# A nanobody against the toxin RelE

The target was the bacterial addiction module toxin RelE.

Target sequence: MKLEFSKNALKNLQKIPFSEHVKIQKKLDDLMTDPFLGKKLQGEFENLRSLKAWPYRILYTIEDNIILIYKISHRQGVYKS

Starting nanobody, numbered sequentially rather than by an antibody scheme: DVQLVESGGGSVQAGGSLRLSCAASGKLSDNTAYGWFRQAPGKEREGVAAGIVAFDRKYYADSVKGRFTVSLDNAENTVYLQMNSLKPEDTALYYCAAGPLRSLYYLEPENYDYWGQGTQVTVSS

Computed backbone of the complex, before any changes:
């Protein structure tokens, strides 16, 4: 599996302190071992999965051999975008 | 694929400055990570400075913070490393690297796909 970041995820990371990037990456390492670790979302988001990386939530998809990180946001910020 | 060519290495007295250049064969996309790495004899290759094309923020090894500055000139497809207040401990072969962002370990060499051949920097006391 290869990890890729969307433009939206990159914008999210720019606002997140660098000290938190290592914590997020450790959770992404778990995802690389088990791509289905995140909870599958329902409804209009059926191709998206949500992985908790307190205090952040990671939204991602799996296509072929790529894990695409769609969004990384603070849990309270989920409703803002 | 991207080809990278470093230049600007040389010998300098401690306290001096050098600027390294890394010419890329084409434009780097917004999701591209780029950076500088160095390897001294008998040591492991280590990350020095890194950035992402879409970001203004840069990341530095603690040993070079405040002395080194990495930058990208999009118009010339060139990555720079400005090295000030050089110390003998900065003596190493310096490599430019780039690739699609694969992880948030920005200074880990294993996460970069494309590498230059290196340019030698020698700092004498």
């Amino acid at each position: 599996m290869k990890l890729e970041f969307s433009k939206n995820a990159l914008k999210n990371l720019q606002k997140i302190p660098f000290s938190e990037h290592v914590k997020i990456q450790k959770k992404l390492d778990d995802l690389m071992t088990d791509p289905f670790l995140g909870k599958k979302l329902q409804g209009e988001f059926e191709n998206l999965r949500s992985l908790k990386a307190w205090p952040y939530r990671i939204l991602y998809t799996i296509e072929d051999n790529i894990i695409l990180i769609y969004k990384i946001s603070h849990r309270q910020g989920v409703y803002k975008s | 694929d991207v080809q990278l060519v470093e230049s600007g290495g040389g010998s300098v007295q401690a306290g001096g400055s050098l600027r390294l250049s890394c010419a890329a064969s084409g434009k780097l996309s917004d999701n591209t990570a780029y950076g500088w790495f160095r390897q001294a004899p008998g040591k492991e290759r280590e990350g020095v400075a890194a950035g992402i094309v879409a970001f203004d923020r840069k990341y530095y090894a603690d040993s070079v913070k405040g002395r080194f500055t990495v930058s990208l000139d999009n118009a010339e497809n060139t990555v720079y490393l400005q090295m000030n207040s050089l110390k003998p401990e900065d003596t190493a072969l310096y490599y430019c690297a780039a690739g699609p962002l694969r992880s948030l370990y920005y200074l880990e060499p294993e996460n970069y796909d494309y590498w230059g051949q290196g340019t030698q920097v020698t700092v004498s006391s």

Every structure and every effect on binding described here came from computation, not from experiment.

## CDR2 and CDR3 against the target's helices

The first candidate combined p.Ala54Leu, p.Phe55Tyr, p.Tyr59His and p.Arg102Pro. In the binder, Ala54 had grazed target Gln14, Phe55 had rested on target Leu10, Leu13 and Gln14, Tyr59 had met target Phe18, and Arg102 had sat near the like-charged target Lys2. So tagged, the binder was predicted to bind far less readily. Leu54 reached target Lys7 and Leu10, and His59 still met Phe18, but Tyr55 kept only Gln14 and binder Arg57 left Phe18. Lost hydrophobic contact may have contributed. The starting nanobody remained the working design.

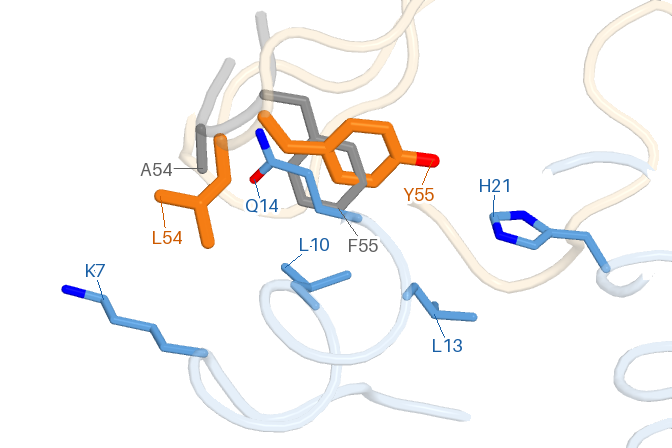
p.Phe55Tyr and p.Ala54Leu near target Lys7, Leu10, Leu13 and Gln14, with old side chains gray, new ones orange and target residues blue. Only one of the repeated predictions is pictured each time, with dashes for its possible hydrogen bonds; the description keeps to bonds found in a majority of the models.

Next came p.Arg57Gly, p.Ser103Arg, p.Leu104Val and p.Tyr106Phe. Binder Arg57 and Tyr106 had touched target Phe18, Tyr106 also hydrogen-bonding to target His21, while Ser103 had skimmed target Phe5 and Gln25. Leu104 had nestled among target Phe5, Leu13, His21, Ile24 and Gln25, its backbone hydrogen-bonded to Gln25. All told, modelled binding was much weaker, and the candidate was dropped. No reliable complex emerged, so the blame could not be apportioned.

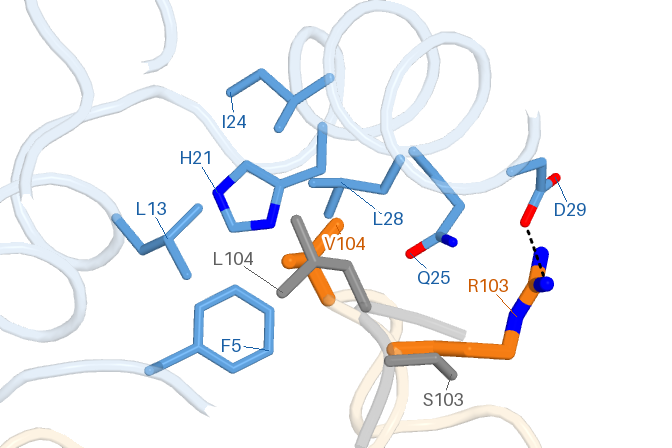
p.Leu104Val and p.Ser103Arg near target Phe5, Leu13, His21, Ile24 and Gln25.

The substitution p.Gly99Ala altered a CDR3 residue with no lasting target contact. Scoring suggested essentially unchanged binding. Ala99 stayed clear of RelE too, and although binder Arg102 no longer lay near target Lys2, this brought no evident benefit. Gly99 was retained.

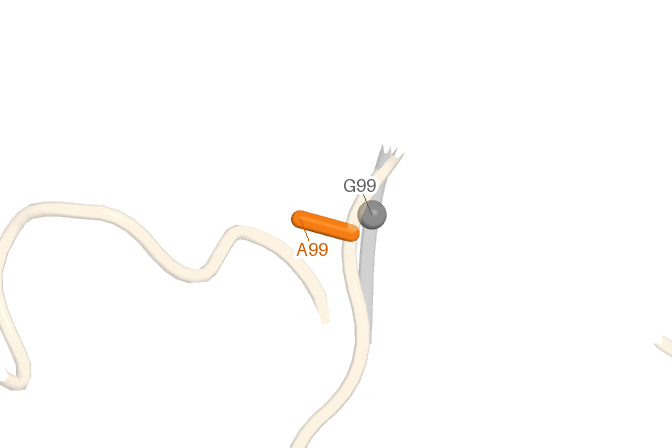
p.Gly99Ala, with no target residue near enough to draw.

## Facing target Gln25 and Asp29

The substitution p.Tyr105Lys replaced a ring that had lain against target Gln25 and Asp29 and hydrogen-bonded to the latter. With this change, the binder was expected to bind less readily. Lys105 kept Gln25 and formed a salt bridge with Asp29, while binder Leu104 gained target Leu28. The charge pair perhaps failed to repay the loss of the ring's broad surface. Tyr105 stayed.

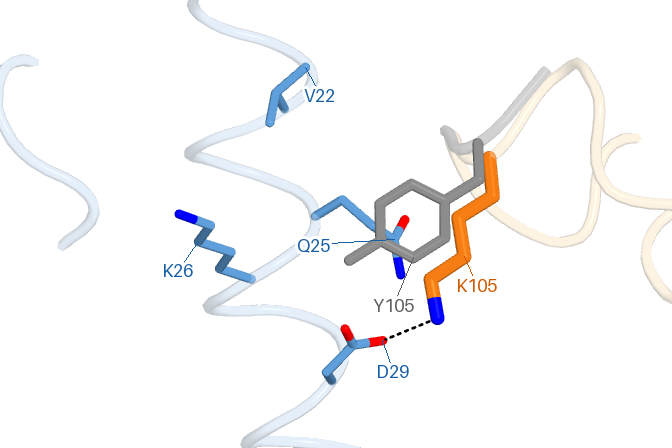
p.Tyr105Lys beside target Gln25, Lys26 and Asp29.

Then p.Leu104Ile alone changed the leucine seated among target Phe5, Leu13, His21, Ile24 and Gln25. Overall, the variant was predicted to bind far more weakly and was rejected. It could not be placed on RelE with confidence. Isoleucine matches leucine in size and hydrophobicity but branches closer to the backbone, so this pocket seemed sensitive to shape.

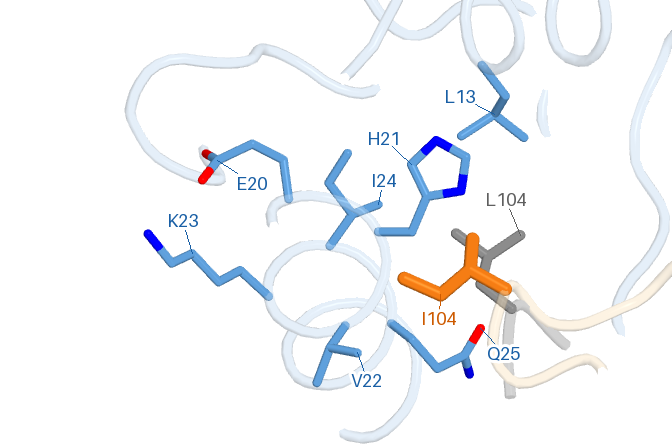
p.Leu104Ile, laid onto the earlier design's pose, near target Leu13, His21, Ile24 and Gln25.

The substitution p.Tyr105Arg returned to the tyrosine touching target Gln25 and Asp29. The calculation suggested better binding, and this became the working design. Arg105 leaned on Gln25 and formed a salt bridge with Asp29, and binder Leu104 picked up target Leu28. Lysine had made the same contacts, so these did not explain the difference. Possibly arginine's flat guanidinium group preserved some of the ring's surface while pairing well with the carboxylate.

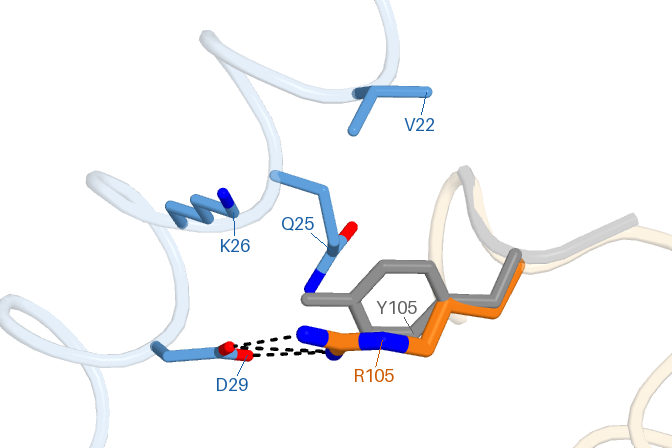
p.Tyr105Arg beside target Gln25, Lys26 and Asp29.

Another candidate brought together p.Phe55Ala, p.Tyr59Lys, p.Leu101Val and p.Leu104Pro. Binder Phe55 had covered target Leu10, Leu13 and Gln14, Tyr59 had met target Phe18, Leu101 had met target Phe5, and Leu104 had filled its pocket. Thus altered, the binder was predicted to bind much less readily and was set aside. No trustworthy arrangement was found. Several hydrophobic contacts were probably weakened at once, and proline also restricts the backbone and lacks an amide hydrogen.

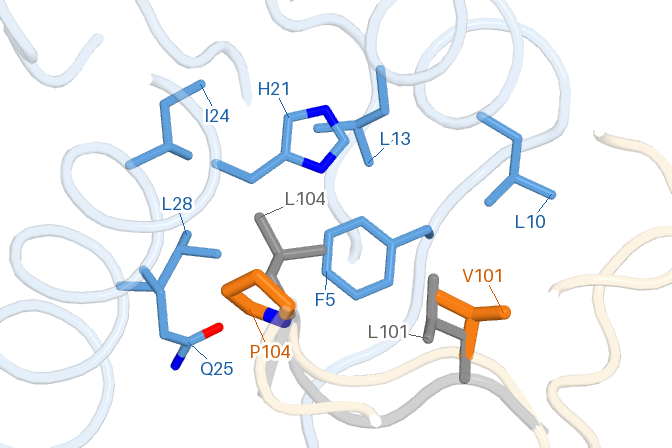
p.Leu104Pro and p.Leu101Val, laid onto the earlier design's pose, near target Phe5, Leu13, Ile24 and Leu28.

With p.Leu104Tyr, an aromatic residue replaced the leucine whose pocket now included target Leu28. All told, computed binding was far weaker, and Leu104 stayed. The complex was again too uncertain to read. A large, rigid ring with a polar tip probably could not be accommodated there.

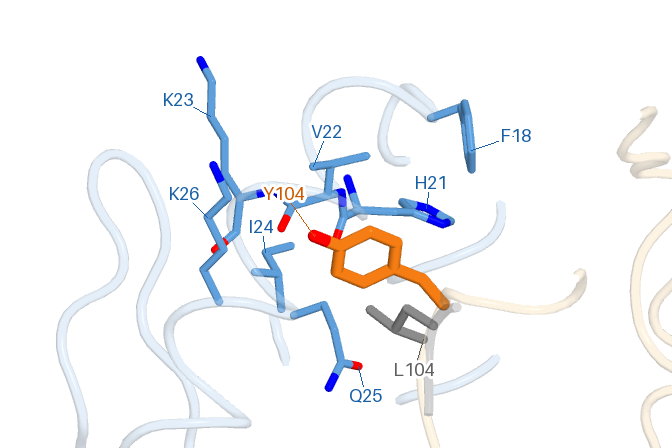
p.Leu104Tyr, laid onto the earlier design's pose, near target Phe18, His21, Ile24 and Gln25.

## Around target Gln14 and the N-terminal strand

The next candidate carried p.Ala54Glu, p.Asp56Gln, p.Tyr59Met and p.Arg105Tyr. Binder Ala54 and Asp56 had only brushed target Gln14, Tyr59 had touched target Phe18, and Arg105 had paired with target Asp29. Scoring suggested roughly unchanged binding, so none was kept. Glu54 reached target Leu10, Gln56 made a backbone hydrogen bond with Gln14, Met59 held Phe18, and Tyr105 recovered its original contacts. Binder Phe55 gained target Phe18 and His21, while Leu104 lost Leu28 and Tyr106 lost Phe18. Gains in CDR2 may have offset the loss of arginine.

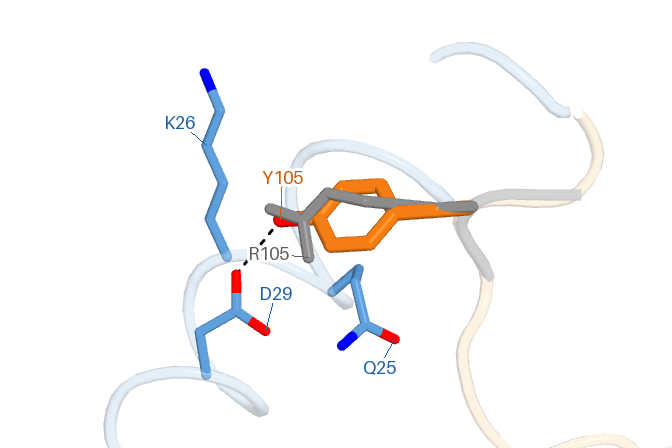
p.Arg105Tyr beside target Gln25, Lys26 and Asp29.

Then came p.Phe55Ile, p.Asp56Thr, p.Pro100Arg and p.Pro109Leu. Binder Phe55 had rested on target Leu10, Leu13 and Gln14, Asp56 had grazed Gln14, and neither proline had engaged RelE consistently. Carrying these, the binder was predicted to bind more readily and became the working design.

Ile55 kept target Leu10 and Gln14, Thr56 hydrogen-bonded to Gln14 through backbone and side chain, and Arg100 formed a salt bridge with Glu4 on the target's strand. Leu109 stayed out of contact. Elsewhere, binder Asp30 paired with target Lys7, Ala54 met Leu10, Arg57 traded Phe18 for a hydrogen bond to the target's Ile16 backbone, and Arg102 was no longer near Lys2. The added polar pairings plausibly helped, though no substitution could be credited alone.

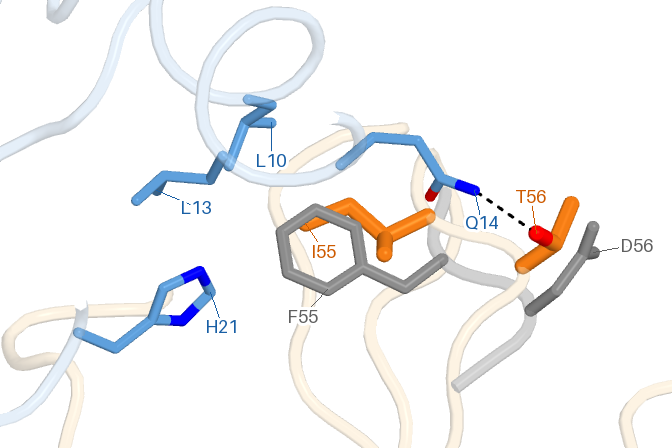
p.Phe55Ile and p.Asp56Thr near target Leu10, Leu13, Gln14 and His21.

A further candidate combined p.Ile55Leu, p.Arg100Trp, p.Leu101His and p.Arg102His. Binder Ile55 had touched target Leu10 and Gln14, Arg100 had paired with target Glu4, Leu101 had lain on target Phe5, and Arg102 had skimmed target Leu3 and Phe5. Taken together, the changes made predicted binding much weaker and were discarded. The replacements kept the same neighbours, and binder Asn31 gained a hydrogen bond to the Phe5 backbone, but the Glu4 salt bridge vanished and Ala54 left Leu10. Losing that charge pair and placing polar histidine against Phe5 were both plausible costs.

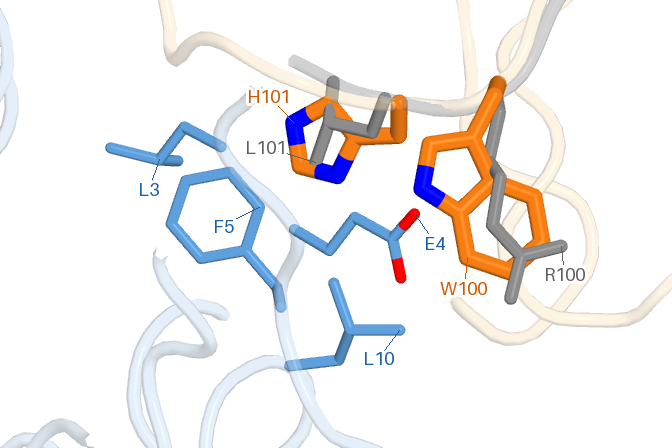
p.Leu101His and p.Arg100Trp near target Leu3, Glu4, Phe5 and Leu10.

The substitutions p.Ile52Val, p.Ile55Val, p.Arg57Lys and p.Lys58Thr all fell in CDR2. Binder Ile52 had grazed target Leu10, Ile55 had touched Leu10 and Gln14, Arg57 had bonded to the target's Ile16 backbone, and Lys58 had had no steady partner. The calculation suggested similar binding, and the working design stood. Val52 settled against Leu10, Val55 kept both neighbours, Thr58 remained free, and Lys57 merely brushed target Ile16 and Pro17. The lost hydrogen bond was apparently either minor or compensated.

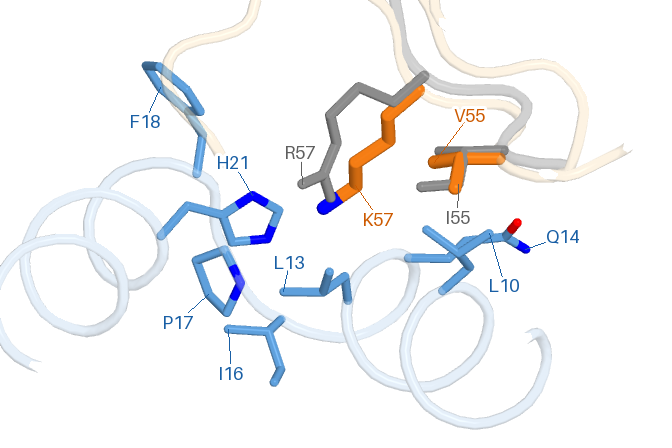
p.Arg57Lys and p.Ile55Val near target Leu10, Gln14, Ile16 and Pro17.

## The rim and core of the interface

The substitution p.Glu108Ala removed a CDR3 charge that had no persistent target partner. So modified, the binder was expected to bind about as before. Ala108 also stayed off RelE, which probably explained the indifference. Glu108 was kept.

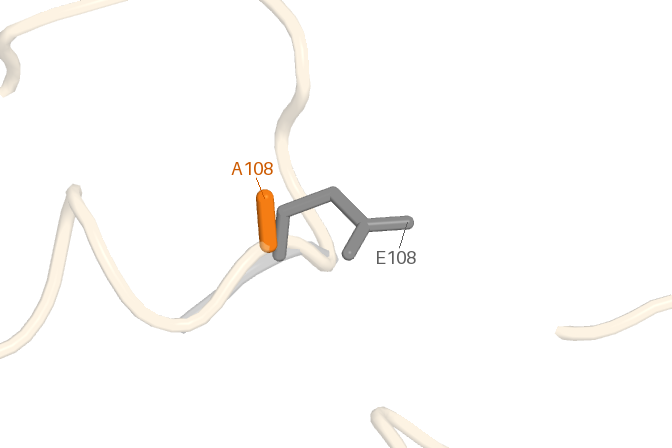
p.Glu108Ala, with no target residue close enough to show.

In CDR1, p.Asn31Asp changed a residue in light contact with target Phe5 and Leu10. All told, modelled binding hardly differed, and Asn31 remained. Asp31 brushed the same residues, seemingly too lightly for its charge to matter.

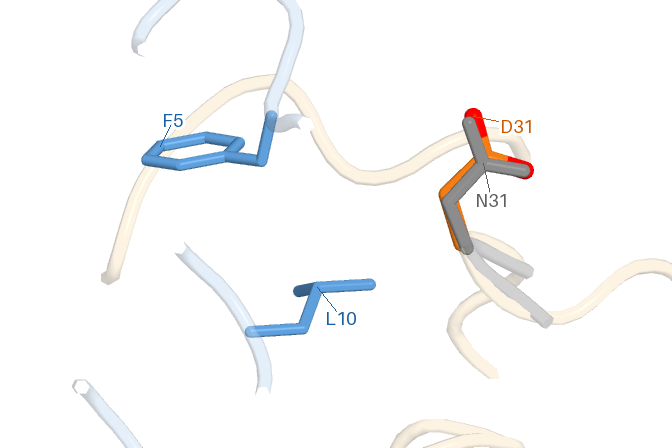
p.Asn31Asp near target Phe5 and Leu10.

Next were p.Arg57Lys, p.Arg100Gln, p.Arg102Tyr and p.Ser103Thr. Binder Arg57 had bonded to the target's Ile16 backbone and Arg100 had paired with target Glu4, while Arg102 had skimmed target Leu3 and Phe5, and Ser103 target Phe5 and Gln25. Scoring suggested poorer binding, so these were not adopted. Tyr102 lay against Leu3 and Thr103 changed little, but Lys57 only grazed target Phe18 and Gln100 only grazed Glu4. Because Lys57 had been tolerated in another combination, the missing salt bridge was the likelier suspect.

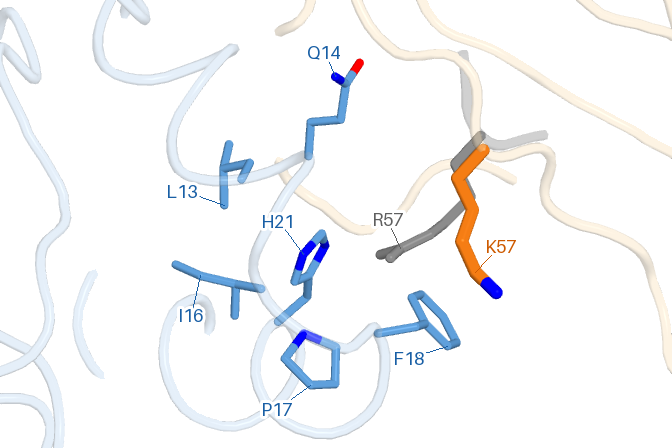
p.Arg57Lys near target Gln14, Ile16, Pro17 and Phe18.

Another candidate joined p.Ile55Leu, p.Arg100Asn, p.Arg102Ala and p.Leu104Thr. Binder Ile55 had touched target Leu10 and Gln14, Arg100 had paired with target Glu4, Arg102 had skimmed the target's strand, and Leu104 had occupied its pocket. With these, the binder was predicted to bind less readily, and the working design stood.

Leu55 and Ala102 kept their neighbours, but Asn100 lost the salt bridge. Binder Arg57 gained target Gln14, while Ala54 lost Leu10. Thr104 hydrogen-bonded to target Gln25 and the His21 backbone, yet retained close packing only with Leu13. Those bonds may have preserved a recognisable complex without replacing leucine's hydrophobic fit.

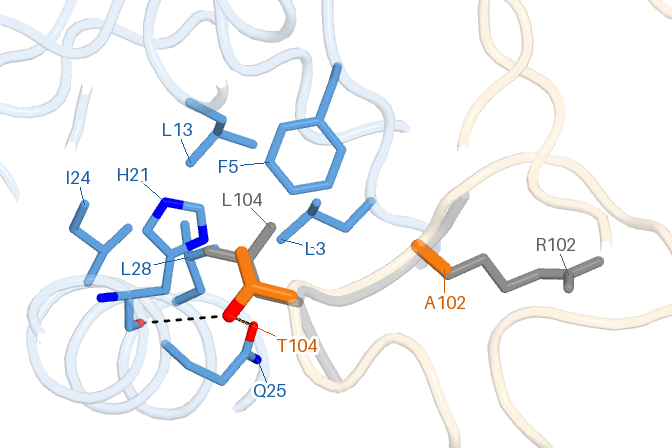
p.Leu104Thr and p.Arg102Ala near target Leu3, Phe5, Leu13, His21 and Gln25.

## The whole interface

The best design overall carried p.Phe55Ile, p.Asp56Thr, p.Pro100Arg, p.Tyr105Arg and p.Pro109Leu. Its interface was modelled with confidence, and it was predicted to bind better than the starting nanobody.

Final sequence: DVQLVESGGGSVQAGGSLRLSCAASGKLSDNTAYGWFRQAPGKEREGVAAGIVAITRKYYADSVKGRFTVSLDNAENTVYLQMNSLKPEDTALYYCAAGRLRSLRYLELENYDYWGQGTQVTVSS

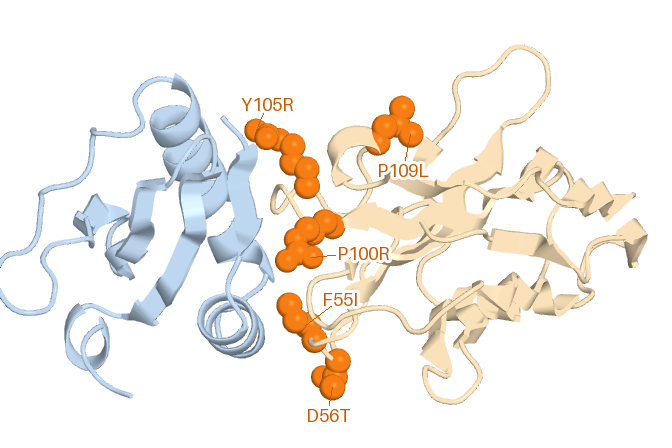
The final complex, with the target pale blue, the binder pale orange and side chains differing from the start as orange spheres.

The predictions favored, above all, leucine at binder position 104, among target Phe5, Leu13, His21, Ile24, Gln25 and Leu28. Beside it they favored Arg105, over tyrosine or lysine, facing target Asp29. They also supported Arg100 facing target Glu4, although that position was never changed alone.

Evidence for the other positions also came from combined substitutions. It favored hydrophobic Leu101 against target Phe5, an aliphatic residue such as isoleucine or valine at 55 against target Leu10, and a hydrogen-bonding residue at 56 for target Gln14. Binder Tyr59 and Tyr106 covered target Phe18, with Tyr106 also bonding to His21, and the unvaried Asp30 paired with target Lys7. The substitutions tried at binder positions 31, 99 and 108 mattered little. The predictions argued against reshaping Leu104, even to its isomer, against removing the charge at 100, and against assuming that any positive residue would serve at 105.